Variants of a minibinder against a DNA primase/polymerase domain protein

The target is a DNA primase/polymerase bifunctional N-terminal domain-containing protein from Streptomycetaceae.

Target sequence: MAPRSVVDTDMQDLAARVRSLMDLINGRPMCLPLGGQFFDIVTTANGDAARAVVRLLDEQQVDGCGPVIDDPAHGRFHWLVPPGSSTRWAPHRYAICLGRPHEITLPPLDQLEPPGSYWLRPLTASRLVPTAPLRDFLDRFQPTPPPHEALLAAELKAV

Starting binder sequence: SGDRMFDFIDHLERLRRAADVLFDPEADGEEKMRKKEEVYRIFRILDEEMPDIFGDNEEFKRILQ

A model of the two together, with the target as the first chain:
């Protein structure tokens, strides 16, 4: 077994490398394809109705709402839902579900408040937002209808 | 289910916790050795399975090597 002082120095160097990695990742937006092994996106307006849905999902789901991005520049919530949700998503007056072949640029993972896009609910090692309960609450709370899909897809790349 | 995204986030959280242990001079020596091995394993996973997230960033490649 290596001497304690040598192990501590080597391990401190390794820990500093981890810290550098985390700084690099947290300081950089990530551009990810939708679908596959990642997620799809439900996009809604970010007003009081949608905020009420977030609160209710937090209260009624075992693991809380799941990850939600607030994009205040465009007035949107982007809800990260299971991949494939977009292929099963019937047209909805108050939300559009986007999947392949679109992409999203995620805000830095540690950005939990404005300015700019930020995580209203963080992306953690937990469940994604459950699509069916989300849709049911959106039917009930009826946030302002979003614009056409093409505009939203462009906004996802600018998040 | 979003398994790869959760795997990525889980790896990052495990790295953060491991670094906390490795920096702690009072942490148990066997625990530090286990965390060291875990960090190398996760670095390999990130380098080999998730290169599309990190692109051609040379600093990232250097950190993982």
């Amino acid at each position: 077994m290596a001497p304690r002082s040598v192990v501590d120095t080597d391990m401190q160097d390794l820990a500093a490398r981890v810290r550098s990695l985390m700084d690099l990742i947290n300081g950089r937006p990530m551009c990810l394809p939708l679908g596959g092994q990642f997620f799809d996106i439900v996009t809604t307006a970010n007003g009081d109705a949608a905020r009420a849905v977030v609160r209710l999902l937090d209260e009624q789901q075992v693991d809380g709402c799941g990850p939600v991005i607030d994009d205040p520049a465009h007035g949107r919530f982007h809800w990260l839902v299971p991949p494939g949700s977009s292929t099963r998503w019937a047209p909805h007056r108050y939300a559009i579900c986007l999947g392949r072949p679109h992409e999203i640029t995620l805000p830095p993972l540690d950005q939990l408040e404005p300015p700019g896009s930020y995580w209203l609910r963080p992306l953690t090692a937990s469940r994604l937002v459950p699509t069916a309960p989300l849709r049911d609450f959106l039917d009930r709370f009826q946030p302002t209808p979003p614009p056409h899909e093409a505009l939203l897809a462009a906004e996802l790349k600018a998040v | 289910s979003g398994d790869r995204m959760f795997d990525f986030i889980d790896h990052l959280e495990r790295l953060r916790r491991a670094a906390d242990v490795l920096f702690d001079p009072e942490a148990d020596g066997e625990e530090k050795m286990r965390k060291k091995e875990e960090v190398y394993r996760i670095f390999r996973i990130l380098d080999e399975e998730m290169p599309d997230i990190f692109g051609d960033n040379e600093e990232f490649k250097r950190i993982l090597q």

All structures and binding outcomes here are computed predictions, and none has been measured in an experiment.

1. Q: The starting binder is the first reference, meaning the best design so far. How does Leu12Phe+Lys36Leu+Leu46Glu compare with it?
A: Predicted binding is far weaker, and the changes are dropped. In the reference, binder Leu12 rests against target Met22 and Ile25, binder Lys36 forms a salt bridge with target Asp10, and binder Leu46 grazes target Leu21. The variant cannot be placed reliably on the target, so its contacts are unknown, and no single change can be blamed.

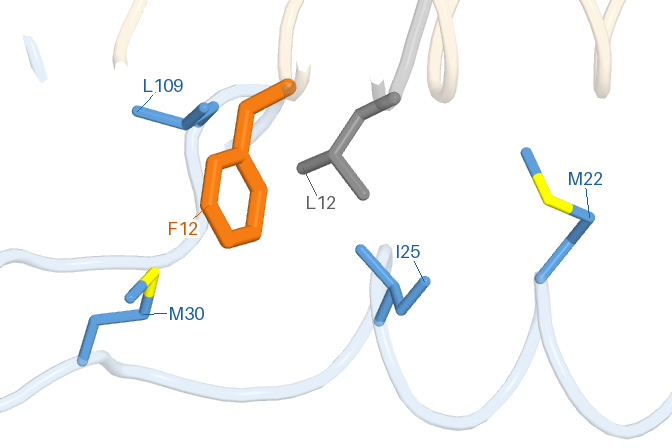
Leu12Phe, with the old side chain in gray, the new one in orange, and target Met22, Ile25, Met30 and Leu109 in blue. In every panel, a dashed line is a polar contact in that particular model; the description keeps to bonds found in a majority of the models.

2. Q: What does Phe23Ala do in the binder's first helix?
A: It gives a predicted gain and becomes the reference. The phenylalanine lies against target Ala15, Ala16 and Arg19, whereas alanine only brushes target Gln12, Ala15 and Arg19. Since less contact does better, the ring may fit poorly against this target helix.

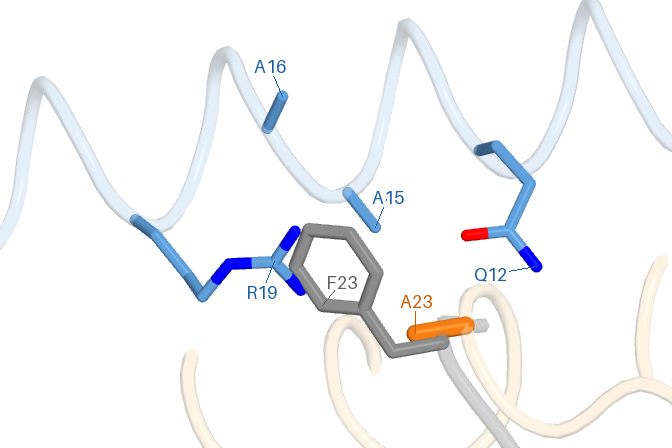
Phe23Ala beside target Gln12, Ala15, Ala16 and Arg19.

3. Q: How does Lys32Tyr, in the second helix, fare?
A: It brings a large predicted loss and is discarded. Both side chains touch target Met11, but only lysine forms a salt bridge with target Asp8. Binder Met33 and Lys36 also lose contact with target Met11, suggesting that the charge pair helps seat this end of the helix.

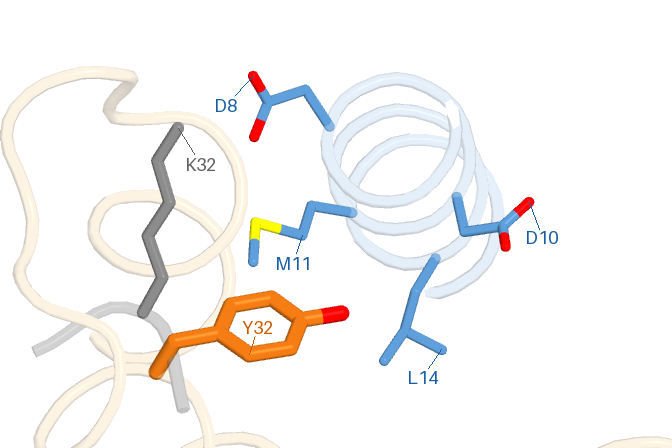
Lys32Tyr with target Asp8, Asp10, Met11 and Leu14.

4. Q: What follows from Phe8Met+Glu59Ala+Gln65Tyr?
A: The set is computed to be unfavorable, so the reference stands. Binder position 8 loses its light contact with target Ile25 and Met30, as does binder position 65 with target Arg17. Binder Ala59 meets target Leu24 just as the glutamate does. The trial cannot separate these effects.

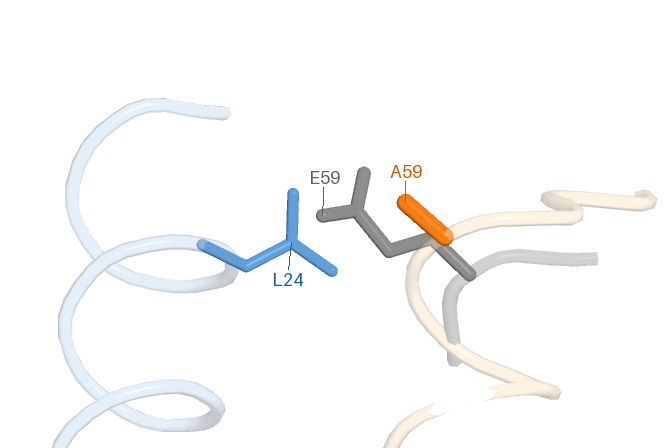
Glu59Ala next to target Leu24.

5. Q: What is the effect of Leu46His in the second helix?
A: The variant is predicted to bind more weakly and is set aside. Leucine lightly touches target Leu21, while histidine makes no lasting target contact. A polar ring probably suits this hydrophobic spot less well.

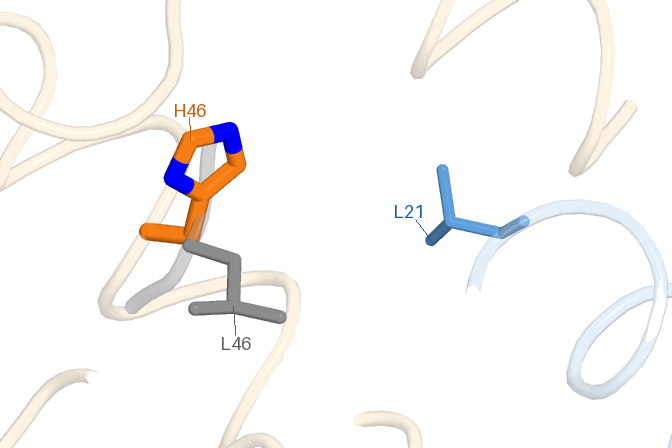
Leu46His near target Leu21.

6. Q: How does Phe8Tyr, in the first helix, compare?
A: Predicted binding is weaker, and phenylalanine stays. Either ring skims target Ile25 and Met30, so the local contacts do not explain the result. Farther away, binder Lys32 loses its salt bridge with target Asp8.

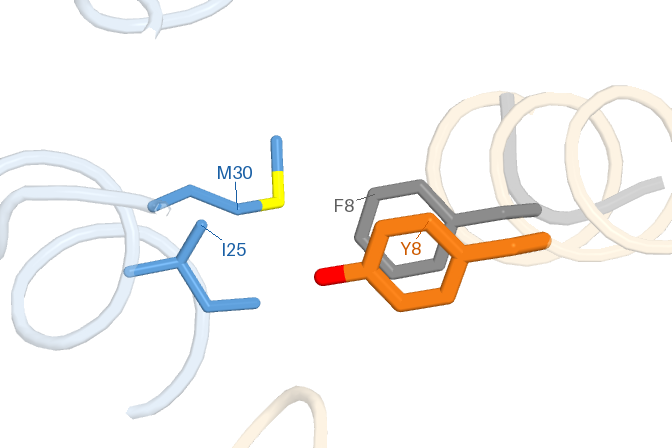
Phe8Tyr with target Ile25 and Met30.

7. Q: What happens with Met5Glu+Tyr40Gln+Leu64Tyr?
A: This is a predicted loss, and nothing is carried forward. In the reference, binder Met5 nestles among target Leu32, Phe38, Phe39 and Leu123, while binder Tyr40 touches target Leu14 and hydrogen bonds to target Arg17. In the variant the binder shifts, and none of the new residues holds a target contact. A charge facing that hydrophobic patch is a plausible cause, though it is not tested alone.

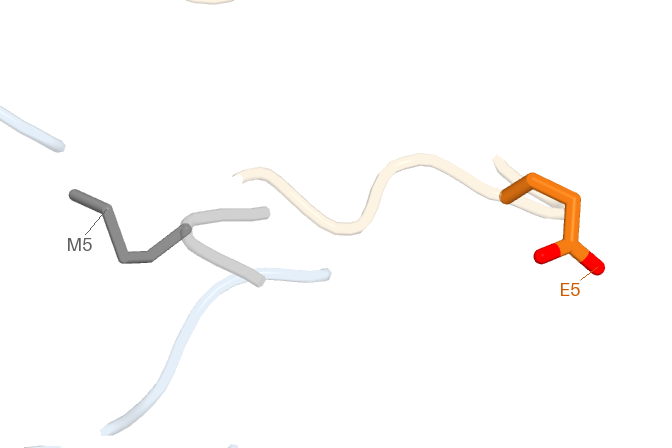
Met5Glu, with the old binder overlaid on the new pose and no target residue near enough to draw.

8. Q: What does Phe54Val do in the second helix?
A: Predicted binding is about the same, and the reference is retained. The ring contacts target Ile25, Arg28 and Met30, while valine has no stable target partner. Those ring contacts therefore seem dispensable.

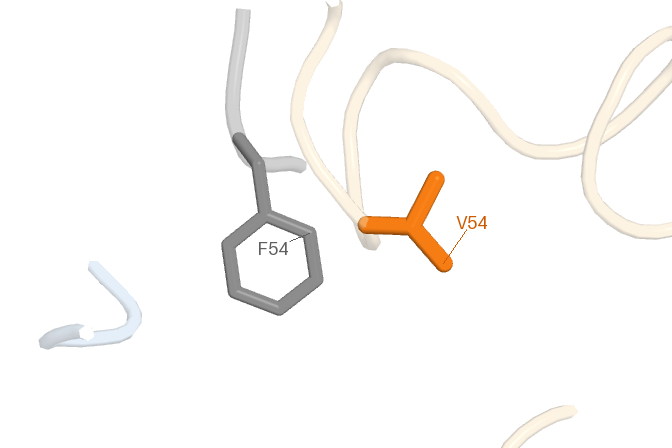
Phe54Val, with the old binder overlaid on the new pose and no target residue within drawing range.

9. Q: How does Asp3Asn, in the loop before the first helix, fare?
A: It is computed to be favorable and joins the reference. Aspartate only grazes target Gln37, but asparagine hydrogen bonds to the backbone of target Phe38. Its neutral amide can donate a hydrogen bond, which a carboxylate cannot, and this may explain the gain.

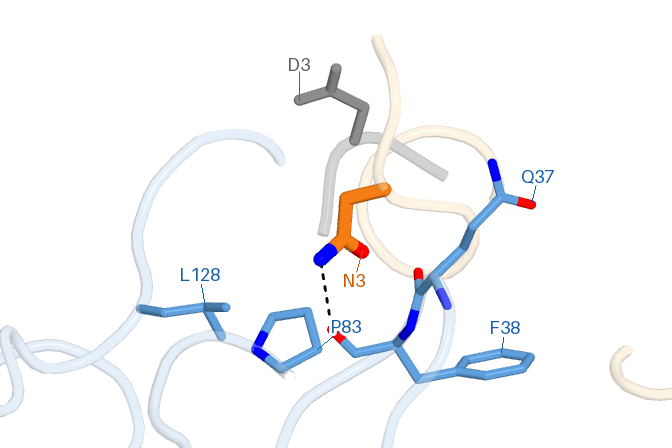
Asp3Asn with target Gln37, Phe38, Pro83 and Leu128.

10. Q: What comes of Phe6Leu in the first helix?
A: The variant is predicted to bind more tightly and becomes the reference. Leucine keeps the contacts with target Ala125, Arg127 and Leu128, giving up target Ser126. Binder Asp10 now touches target Ala125, and binder Glu13 hydrogen bonds to that residue's backbone. The smaller side chain may let the helix settle against this target loop.

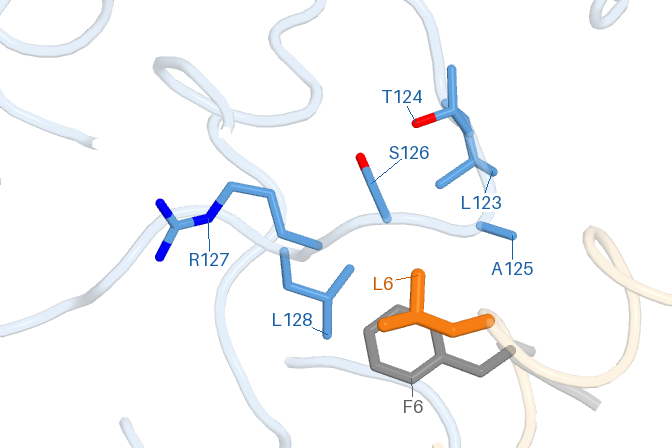
Phe6Leu beside the target loop from Leu123 to Leu128.

11. Q: What is the effect of Met5Ile in the same helix?
A: Predicted binding is weaker, so the change is not adopted here. Isoleucine keeps target Phe38 and Phe39 but misses target Leu32 and Leu123, and the hydrogen bond from binder Glu13 disappears. In this setting, the shorter, branched side chain seems to fill the patch less fully.

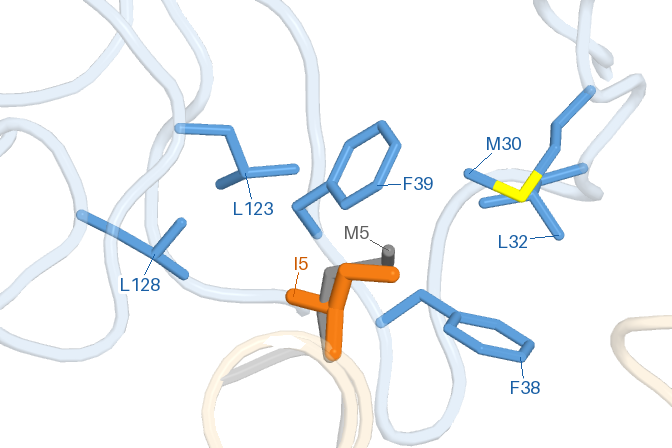
Met5Ile with target Leu32, Phe38, Phe39 and Leu123.

12. Q: How does Phe8Tyr fare on the present reference?
A: It is again computed to be unfavorable and is left out. Tyrosine adds a faint contact with target Arg28, but binder Arg4, Leu15 and Met50 lose their contacts with target Phe38, Val18 and Ile25, respectively. The repeated loss suggests that a hydroxyl is unwelcome at this largely hydrophobic edge.

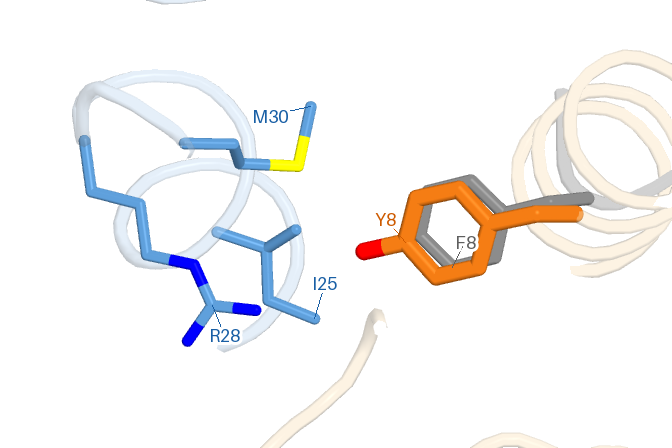
Phe8Tyr near target Ile25, Arg28 and Met30.

13. Q: What does Ala23Asn do in the first helix?
A: Predicted binding is essentially unchanged, and alanine remains. A hydrogen bond from the alanine backbone to target Gln12 gives way to a light touch on target Ala15, and binder Asp20 loses its salt bridge with target Arg19. The site appears to accept modest side chains more readily than phenylalanine.

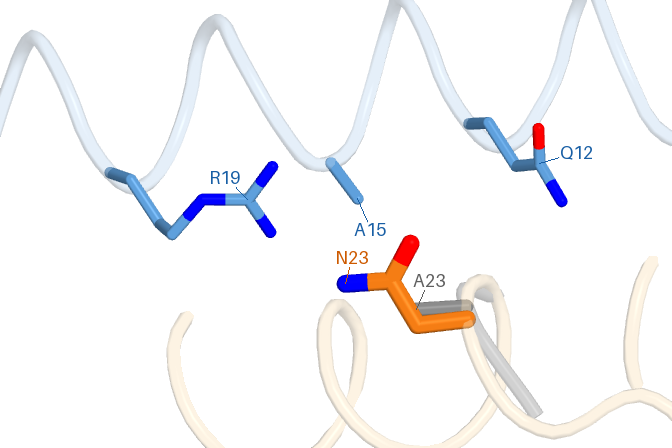
Ala23Asn with target Gln12, Ala15 and Arg19.

14. Q: How does Phe8Val+Ile9Asn+Leu64Trp compare?
A: The variant is predicted to bind far more weakly and is dropped. Binder Val8 has no steady target contact, and binder Trp64 trades packing against target Leu21 for a backbone hydrogen bond to target Arg17. Binder Asn9 stays against target Leu123, Thr124 and Ala125 but loses target Leu109. Burying a polar amide there could be costly, although the other changes may share the blame.

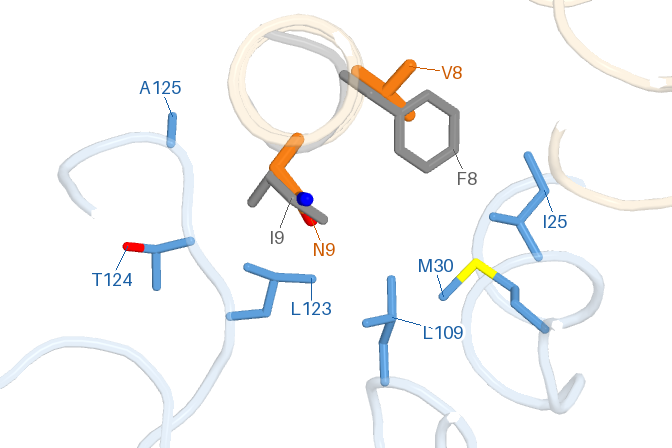
Ile9Asn and Phe8Val with target Ile25, Met30, Leu109, Leu123, Thr124 and Ala125.

15. Q: What follows from Met5Ile+Phe54Tyr+Phe60Ile, one change in each helix?
A: Predicted binding is stronger, and all three enter the reference. Binder Ile5 misses target Leu32 but now reaches target Leu123 along with Phe38 and Phe39. Binder Tyr54 keeps only target Ile25, and binder Ile60 keeps target Leu21, Leu24 and Ile25. Both release target Arg28, which binder Asn57 takes up. Since Met5Ile alone is a predicted loss, its effect may depend on repacking around it, but no single change can be credited.

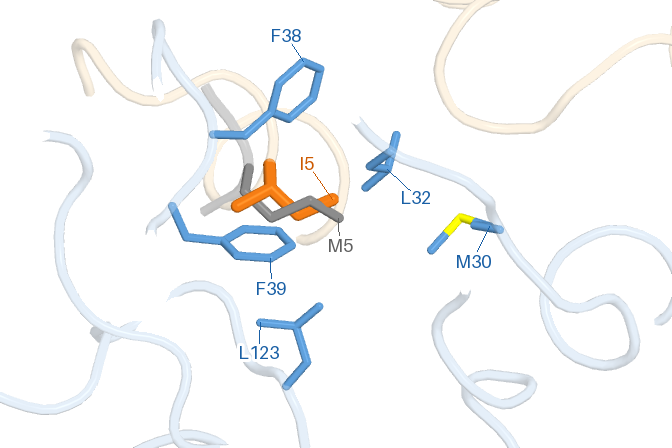
Met5Ile among target Met30, Leu32, Phe38, Phe39 and Leu123.

16. Q: What is the effect of Lys61Arg in the third helix?
A: It is computed to be roughly neutral, and lysine is kept. Neither side chain holds a target contact, and the charge is preserved. Elsewhere, the backbone of binder Gly55 gains a hydrogen bond to target Arg28, while binder Ile60 loses target Leu21.

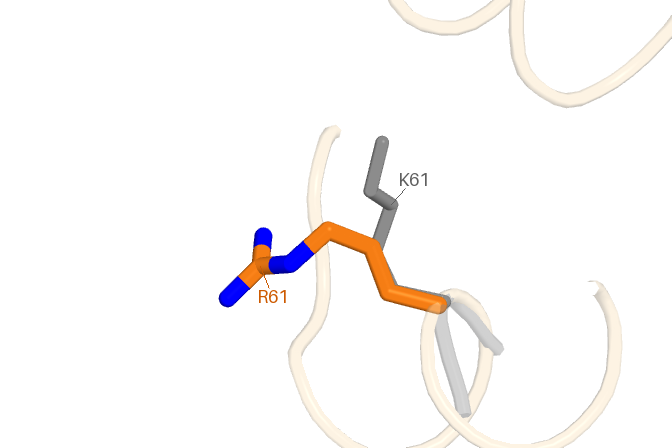
Lys61Arg, with no target residue close enough to show.

The best design overall comes from trial 15 and carries Asp3Asn+Met5Ile+Phe6Leu+Phe23Ala+Phe54Tyr+Phe60Ile. It is predicted to bind far more tightly than the start, with a confidently modelled interface.

Final binder sequence: SGNRILDFIDHLERLRRAADVLADPEADGEEKMRKKEEVYRIFRILDEEMPDIYGDNEEIKRILQ

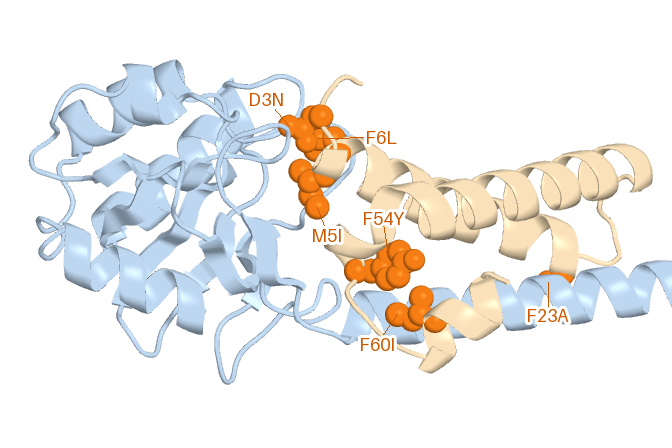
The final complex, with the target in pale blue, the binder in pale orange and the side chains that differ from the start as orange spheres.

The predictions favor a broad hydrophobic face on the binder. Binder positions 5 and 9 suit nonpolar side chains against target Phe38, Phe39, Leu109 and Leu123, and leucine is preferred to phenylalanine at binder position 6. Binder Leu12, Leu15, Val39, Phe43, Ile60 and Ile63 cover the target helix from Leu14 to Ile25, although none is tested alone. Around this face, the favored binder residues are asparagine at 3 for the backbone of target Phe38, lysine at 32 for target Asp8, phenylalanine at 8, leucine at 46 and something small at 23.

The predictions argue against phenylalanine at binder position 23, tyrosine at 8 or 32, and histidine at 46. Charged or polar residues at 5 and 9 also look unfavorable, though that evidence comes from combined changes. Isoleucine at 5 is favored only in the company of binder Tyr54 and Ile60, so those changes are best judged as a set.